# Nanobody swaps against a Caballeronia arvi reductase C-terminal domain

The target is a reductase C-terminal domain-containing protein from Caballeronia arvi, possibly just one domain of it. The binder is a 125-residue nanobody.

Target sequence: MAGIPRAGDAVFARTSPEDSGATVLHVRGDLLVGVETINRPRNFLLARTAINRGQRLDVDLFGQGAQPLNAALL

Starting nanobody: QVQLQESGGGLVQPGGSLRLSCAASGFTSIPLAMGWFRQAPGKEREFVAASIVVVGRPNYADSVKGRFTISTDNAKNTVYLQMNSLNSGDTAVYYCAASGGHYVNTGSESTYAYWGQGTQVTVSS

Co-folded model of the target and the binder:
């Protein structure tokens, strides 16, 4: 877990059943404020860096499911 | 043939407690999220709580934080909502919901594919 999510934050999750990988993002407005991952260390590092830099997430692009996380970071 | 069946609703006095259950059957794989929504008379259905099953982390609406607790019993395929410190604003039909794919926005009912029929919770003095 990286970041400090709060109640009321939007929570988005994607999973890959083939390798049990998962990425869970916490968003306040469009600001990325938290991340949890299973078997996705690159997504964890990308998201932690994005949280520290105050980056925003394109929630619609992430929700499409096919895009890598770095494509949805603004 | 996914089925969700809520139970545990009823009449309770203000300040009281109630535990809702949602029994799930027919899933071929564990859903990404399961959660609870509620609809009061004359209002739109609103998010209450959800659990991202694979990480076990709950997410709550602001209005229920600290009063409600979502939990799961995977051996029974059952999701619970423990509701404490109930007030009249909690009066609603409570619906269990489950995601159907590889993506969920826990607060958006459009990302949930499966729904129960609902159970009535009434808080009155």
């Amino acid at each position: 877990m990286a970041g400090i999510p709060r109640a009321g934050d939007a929570v988005f999750a994607r999973t890959s059943p083939e390798d049990s990988g998962a990425t869970v993002l916490h968003v306040r407005g469009d600001l990325l404020v938290g991340v949890e991952t299973i078997n996705r260390p690159r997504n964890f590092l990308l998201a932690r860096t994005a949280i520290n830099r105050g980056q925003r997430l394109d929630v619609d692009l992430f929700g499409q499911g096919a895009q890598p996380l770095n494509a949805a970071l603004l | 043939q996914v089925q969700l069946q809520e139970s545990g609703g009823g009449l309770v006095q203000p300040g009281g407690s109630l535990r809702l259950s949602c029994a799930a059957s027919g899933f071929t794989s564990i859903p990404l999220a399961m959660g609870w929504f509620r609809q009061a008379p004359g209002k739109e259905r609103e998010f209450v709580a959800a659990s991202i099953v694979v990480v076990g982390r709950p997410n709550y609406a602001d209005s229920v934080k600290g009063r409600f607790t979502i939990s799961t019993d995977n051996a029974k395929n059952t999701v619970y909502l423990q509701m404490n410190s109930l007030n009249s604003g909690d009066t609603a039909v409570y619906y269990c919901a489950a995601s159907g794919g590889h993506y969920v926005n826990t607060g958006s009912e459009s990302t949930y594919a499966y729904w129960g029929q609902g159970t009535q919770v009434t808080v009155s003095s």

The site centres on the target strand from Ala10 to Thr15, with neighbouring strands bearing Val24, Glu36 and Ile38 and a helical patch at Phe62 and Gly63. The nanobody lays its CDR3 loop along the first strand, with CDR1 and CDR2 alongside.

All structures, gains, losses and ties here are computed estimates, not measurements. Swaps are always in the nanobody, which is numbered sequentially rather than by an antibody scheme.

## Histidine 102 to arginine, tyrosine 103 to phenylalanine

Problem: How do these CDR3 swaps change predicted affinity relative to the starting nanobody?

Solution: Predicted affinity rises. Arg102 keeps histidine's backbone hydrogen bond to target Thr15 and contact with Pro17, and adds packing against Thr15. Phe103 gives up target Arg14 but stays against Phe12, Phe62 and Gly63, a largely nonpolar patch that may suit a ring without a hydroxyl. Either swap could be responsible, and both carry forward in the best design so far.

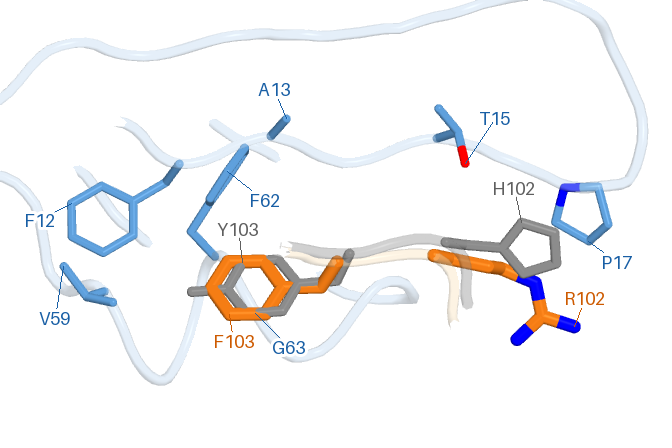
Arg102 and Phe103 near target Phe12, Thr15, Pro17 and Phe62, with old side chains gray, new ones orange and target residues blue. Each close-up shows one of several predicted models, with close polar atoms joined by dashes; the text follows the consensus of the predictions, so the two can differ.

## Glycine 101 to alanine, threonine 106 to valine

Problem: Do these CDR3 swaps make the nanobody stick better than the best design so far?

Solution: No, predicted binding stays roughly where it was. Ala101 gains a backbone hydrogen bond to target Thr15. Val106 keeps the backbone pairing and packing with target Val11 but loses the hydrogen bond from threonine's hydroxyl. Gains and losses may cancel, and neither swap is kept.

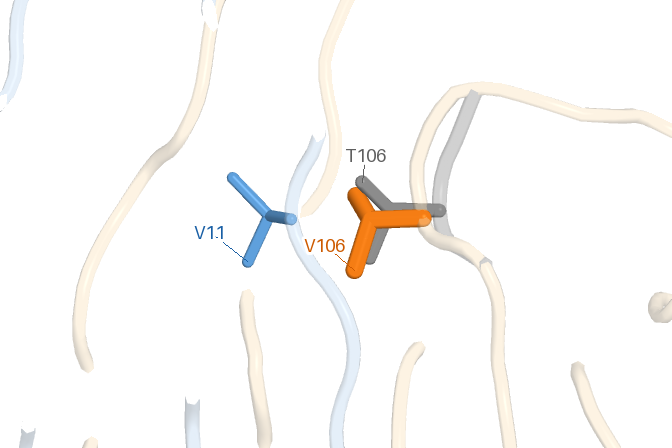
Threonine 106 to valine, beside target Val11.

## Isoleucine 52 to phenylalanine, arginine 57 to lysine, arginine 102 to valine, asparagine 105 to tyrosine

Problem: Would this mutant outcompete the best design so far?

Solution: No, it is predicted to lose badly, and it has no reliable placement on the target. In CDR2, Ile52 had rested on target Ala13 and Val24, and Arg57 had formed a salt bridge with Glu36. A ring at 52 might crowd that surface, but the four swaps cannot be separated.

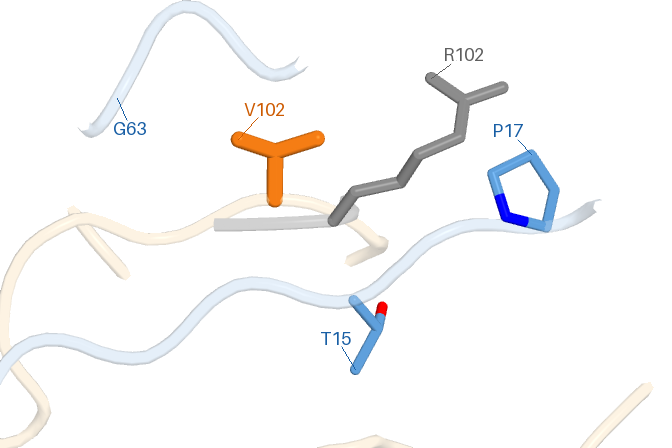
Arginine 102 to valine, overlaid on the earlier pose near target Thr15 and Pro17.

## Isoleucine 52 to phenylalanine, phenylalanine 103 to leucine

Problem: Against the best design so far, is this mutant better, worse or tied?

Solution: Much worse, by prediction, with no dependable model of the complex. Both swaps preserve hydrophobicity, so shape may matter: phenylalanine is bulkier than Ile52, and leucine lacks the flat ring that met target Phe12 and Phe62.

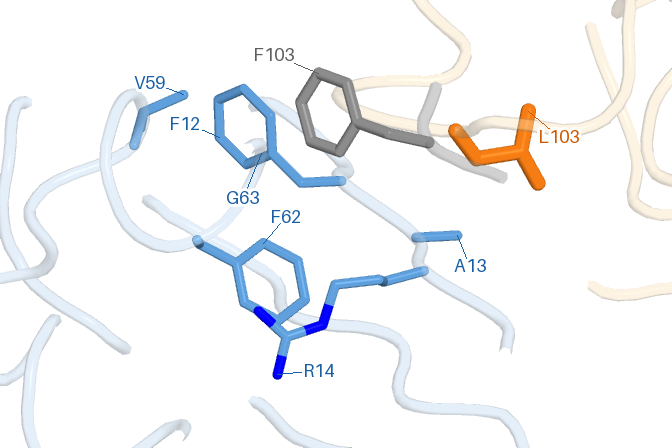
Phenylalanine 103 to leucine, overlaid on the earlier pose near target Phe12 and Phe62.

## Valine 54 to tyrosine, phenylalanine 103 to asparagine

Problem: Is this mutant an improvement over the best design so far?

Solution: No, it is a large predicted step backward, and its position is uncertain. Val54 in CDR2 had touched target Ile38. Tyrosine needs more room there, while small, polar Asn103 seems ill suited to the target's aromatic patch.

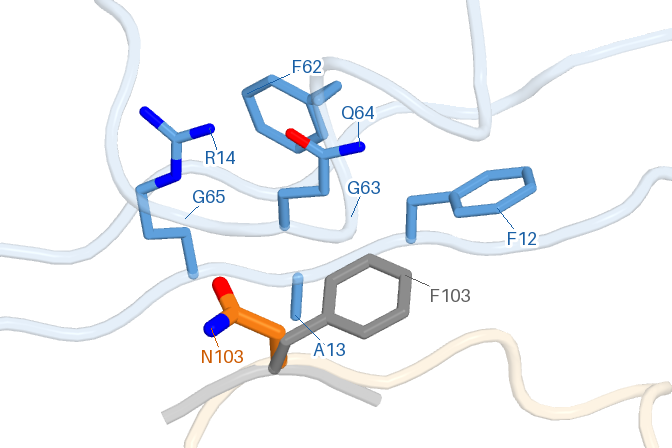
Phenylalanine 103 to asparagine, with target Phe12, Phe62 and Gly63.

## Arginine 102 to tyrosine, phenylalanine 103 to arginine, valine 104 to arginine, threonine 106 to serine

Problem: Imagine only these swaps in the best design so far. How would affinity compare?

Solution: Predicted affinity is far lower, and no convincing complex emerges. Phe103 and Val104 had covered nonpolar surface at target Phe12, Ala13 and Phe62. Putting two positive charges there, close to target Arg14, is plausibly costly.

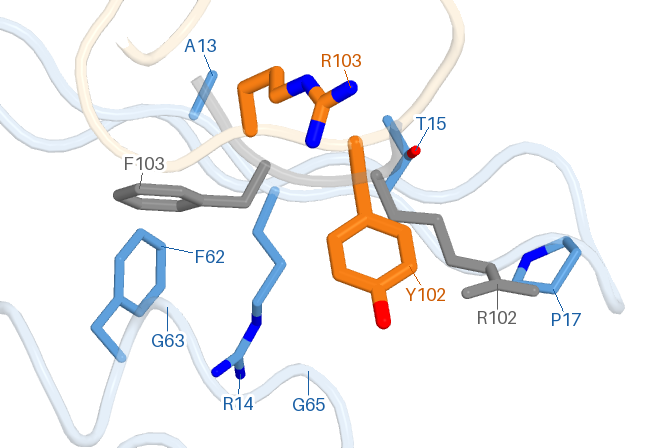
Tyr102 and Arg103, overlaid on the earlier pose near target Arg14, Thr15 and Phe62.

## Valine 54 to phenylalanine, valine 55 to alanine, arginine 102 to glutamine, phenylalanine 103 to valine

Problem: What do these swaps do to predicted affinity?

Solution: It falls sharply below the best design so far, leaving the binding geometry unresolved. Val55 had packed against target Val24 and Ile38. Shrinking both it and Phe103 may strip away nonpolar contact in two loops at once.

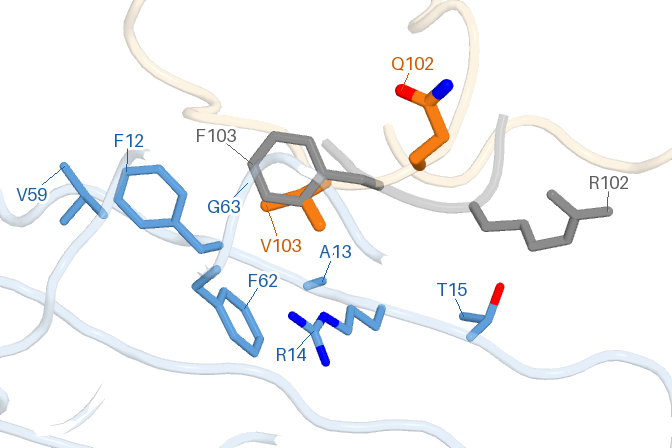
Gln102 and Val103, with target Phe12, Thr15 and Phe62.

## Leucine 32 to tryptophan, phenylalanine 103 to tryptophan

Problem: Do two tryptophans give tighter binding than the best design so far?

Solution: No, predicted binding is much worse, with no trustworthy pose. Leu32 in CDR1 had lain against target Ala13 and Arg14, close to where CDR3 pairs with the strand. Either double ring could be too large for its place.

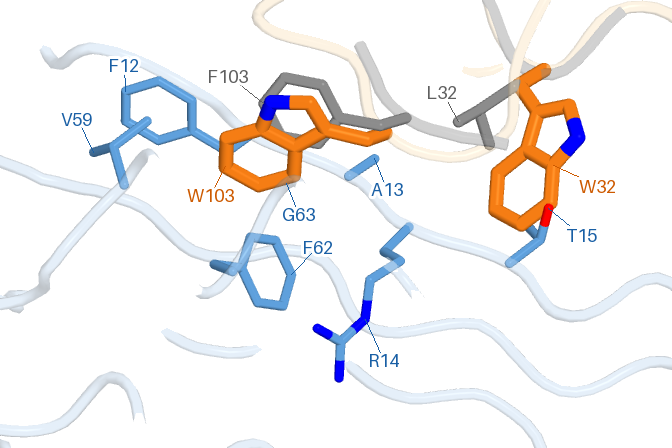
Trp32 and Trp103, overlaid on the earlier pose near target Phe12, Ala13, Arg14 and Phe62.

## Valine 54 to arginine, arginine 57 to asparagine, valine 104 to tryptophan, asparagine 105 to tryptophan

Problem: Would this mutant beat the best design so far for the target?

Solution: No, it is expected to lose by a wide margin, and it cannot be placed with confidence. Neutral Asn57 cannot form the salt bridge to target Glu36. The tryptophans may also obstruct pairing at target Phe12 and Ala13.

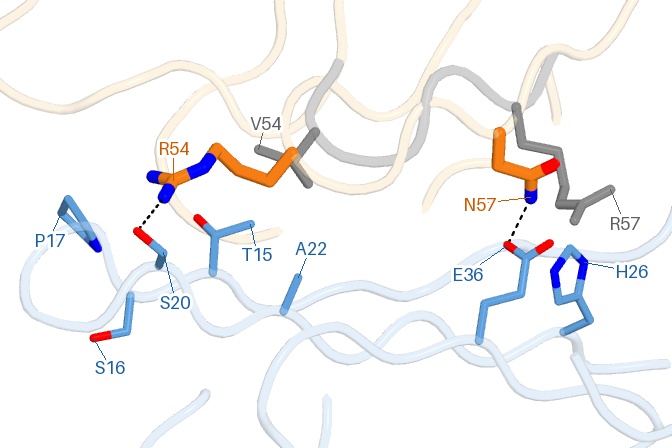
Arg54 and Asn57, with target Pro17, Ala22, His26 and Glu36.

## Leucine 32 to phenylalanine, arginine 102 to phenylalanine, phenylalanine 103 to tyrosine, threonine 106 to serine

Problem: Tag this mutant better, worse or tie against the best design so far.

Solution: Far worse in the prediction, without a credible docked structure. Tyr103 was accommodated in the starting nanobody, so it is unlikely to be the whole cause. The new rings at 32 and 102 may crowd target Ala13 to Thr15.

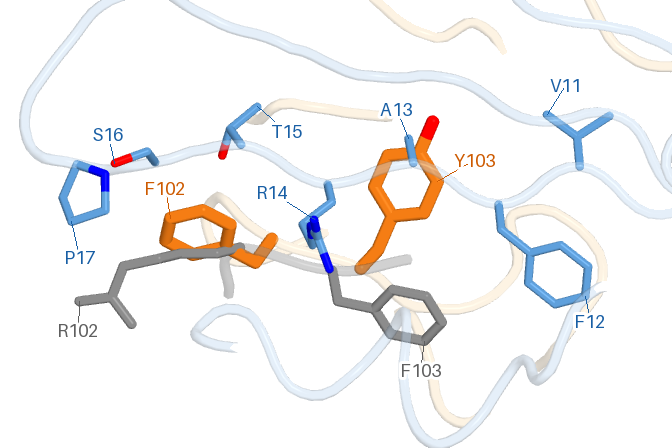
Phe102 and Tyr103, overlaid on the earlier pose near target Phe12, Thr15 and Pro17.

## Leucine 32 to tyrosine, arginine 57 to tyrosine, asparagine 59 to serine, arginine 102 to tyrosine

Problem: Does this combination improve on the best design so far?

Solution: No, it is a major predicted setback, and its arrangement on the target is unclear. Tyr57 removes the charge facing target Glu36, Ser59 shortens a CDR2 contact with Val11, and position 32 again carries a ring. Any could contribute.

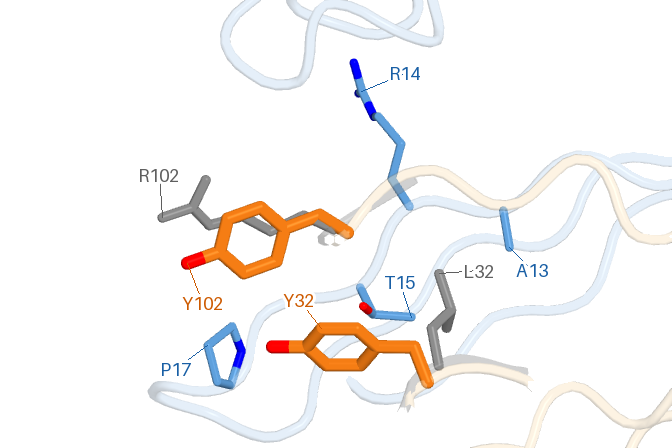
Tyr32 and Tyr102, with target Ala13, Arg14, Thr15 and Pro17.

## Leucine 32 to proline, arginine 102 to serine

Problem: Suppose only these swaps are made to the best design so far. How does affinity compare?

Solution: Predicted affinity is lower. Pro32 touches target Thr15 instead of Ala13 and Arg14. Ser102 keeps the backbone pairing with target Thr15 and adds a hydrogen bond, but loses arginine's packing on Thr15 and Pro17. The shorter side chains probably cover too little surface.

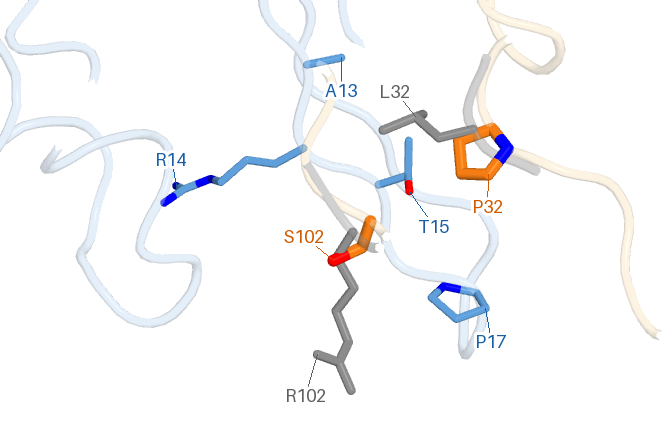
Pro32 and Ser102, near target Ala13, Arg14, Thr15 and Pro17.

## Valine 53 to isoleucine, asparagine 105 to phenylalanine, threonine 106 to valine, glycine 107 to glutamine

Problem: Describe the change in predicted affinity from these swaps.

Solution: It rises sharply, and this mutant becomes the best design so far, with all four swaps carried forward. Phe105 packs on target Ala10 as well as Phe12, which asparagine already touched. Where glycine made no lasting contact, Gln107 hydrogen bonds to the backbone of target Asp9 and Val11 and packs against Ala10 and Val11.

Val106 keeps its backbone pairing, while position 53 in CDR2 still has no steady contact. Nanobody Val54 and Asn59 loosen their hold. Fuller coverage of the strand plausibly explains the gain, though no swap is isolated.

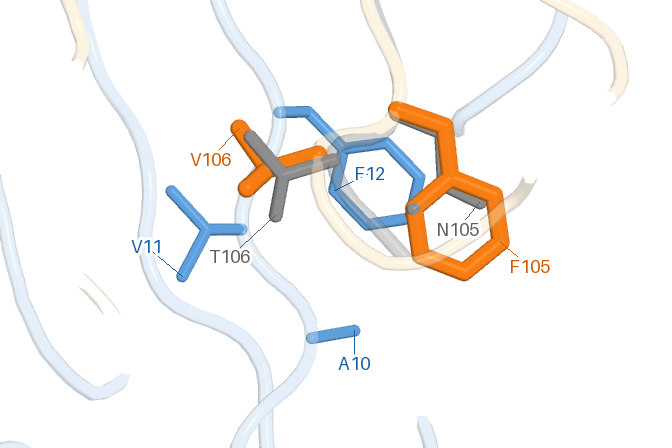
Phe105 and Val106, beside target Ala10, Val11 and Phe12.

## Valine 104 to phenylalanine, phenylalanine 105 to tyrosine

Problem: Do these CDR3 swaps strengthen binding over the best design so far?

Solution: No, predicted binding is far worse, and the nanobody shifts. Position 104 pairs with target Val11 instead of Ala13, Tyr105 leaves Phe12 for Asp9 and Ala10, and Arg102 loses its backbone bond to Thr15. The added bulk appears to push the loop out of register.

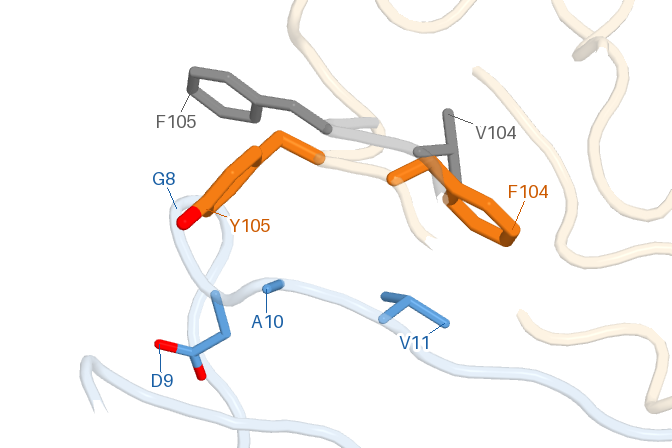
Phe104 and Tyr105 near target Asp9, Ala10 and Val11, with the old binder overlaid on the new pose.

## Arginine 102 to histidine, glutamine 107 to leucine

Problem: Would this mutant win against the best design so far?

Solution: No, it is predicted to lose heavily. His102 keeps the backbone bond to target Thr15 but misses Pro17. Leu107 still touches target Val11 but has no amide to bond with the backbone of Asp9 and Val11, and both it and Phe105 lose Ala10. Both ends of the paired stretch seem weakened.

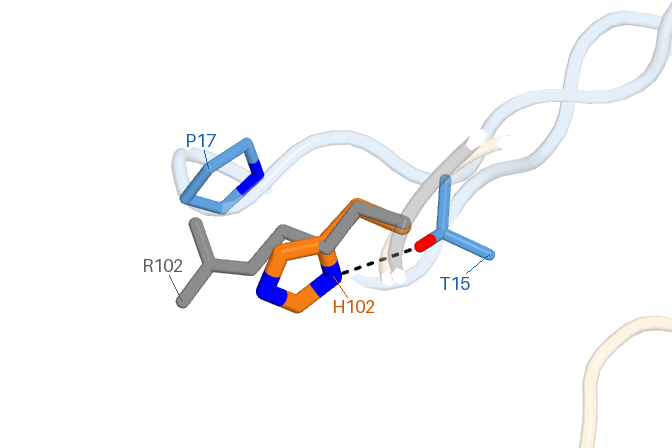
Arginine 102 to histidine, near target Thr15 and Pro17.

## Isoleucine 52 to leucine, valine 55 to leucine, arginine 57 to tyrosine, arginine 102 to tyrosine

Problem: Better, worse or tie, compared with the best design so far?

Solution: Worse, as modelled. Leu52 retains target Ala13 and Val24, Leu55 settles on Ala22 and Ile38 where valine only grazed the target, and Tyr102 adds Thr15 and Ser16. Tyr57 touches target Glu36 but loses the salt bridge and Met1, which may outweigh the extra packing.

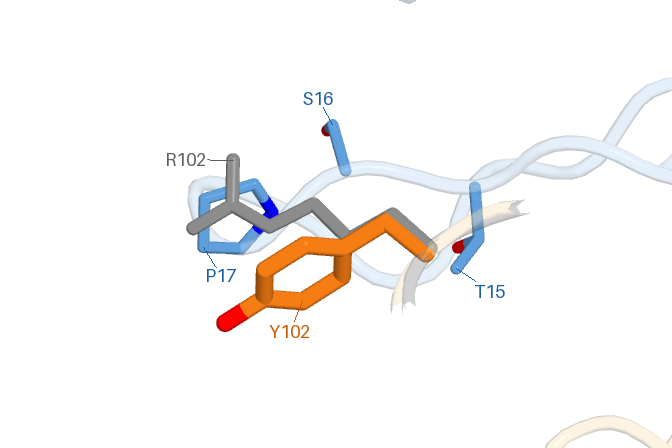
Arginine 102 to tyrosine, near target Thr15, Ser16 and Pro17.

## Arginine 57 to threonine, asparagine 59 to serine, arginine 102 to glutamine, valine 104 to isoleucine

Problem: Is this mutant an advance on the best design so far?

Solution: No, it is a predicted step backward. Gln102 and Ile104 preserve the backbone bonds to target Thr15 and Ala13, and position 59 remains marginal. Thr57 loses target Met1 and trades the Glu36 salt bridge for a hydrogen bond, plausibly a weaker link.

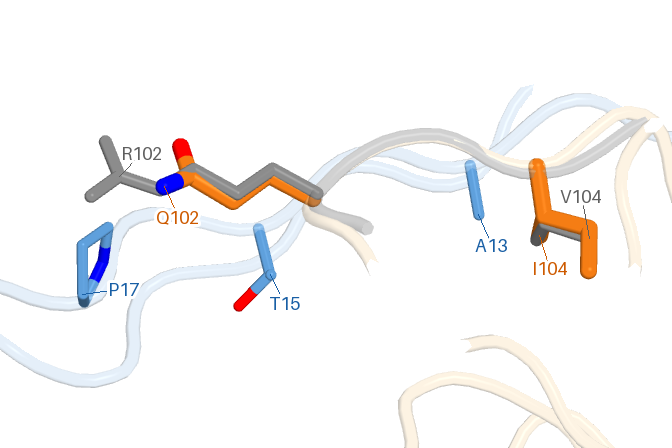
Gln102 and Ile104, beside target Ala13, Thr15 and Pro17.

## Leucine 32 to valine, valine 55 to phenylalanine, asparagine 59 to leucine, glutamine 107 to histidine

Problem: With just these differences from the best design so far, how would affinity compare?

Solution: Predicted affinity is much lower. Phe55 spreads over target Ala22, Val24 and Glu36 to Ile38, and Leu59 packs on Val11. However, His107 loses glutamine's hydrogen bonds, Val32 loses target Arg14, and nanobody Lys65 and Val104 stop packing on Ala7 and Ala13. The added CDR2 contact apparently cannot compensate.

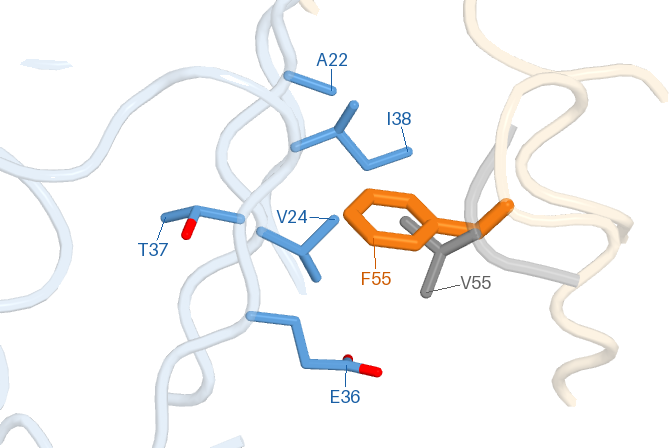
Valine 55 to phenylalanine, near target Ala22, Val24, Glu36 and Ile38.

## What this target wants from a binder

The best design overall carries Ile53, Arg102, Phe103, Phe105, Val106 and Gln107. It has a confidently modelled interface and is predicted to bind far better than the starting nanobody.

Final nanobody: QVQLQESGGGLVQPGGSLRLSCAASGFTSIPLAMGWFRQAPGKEREFVAASIIVVGRPNYADSVKGRFTISTDNAKNTVYLQMNSLNSGDTAVYYCAASGGRFVFVQSESTYAYWGQGTQVTVSS

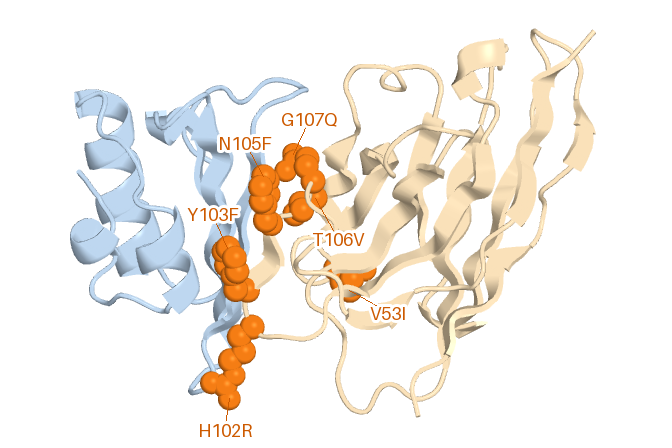
The final complex, with the target pale blue, the binder pale orange and side chains changed from the start as orange spheres.

The predictions favor a CDR3 whose backbone at 102, 104 and 106 pairs with target Thr15, Ala13 and Val11. They favor compact valines at 104 and 106, phenylalanines at 103 and 105 against target Phe12 and its neighbours, arginine at 102 reaching Pro17, and glutamine at 107 bonding to the target backbone. Support comes from aliphatic Leu32 and Ile52 around target Ala13, and from positively charged Arg57 facing Glu36.

They disfavor rings at 32, 52, 54 and 104, replacing Phe103, and giving up the salt bridge at 57 or the hydrogen bonds at 107. Every mutant combines several swaps, so these preferences are inferred from patterns rather than established one position at a time.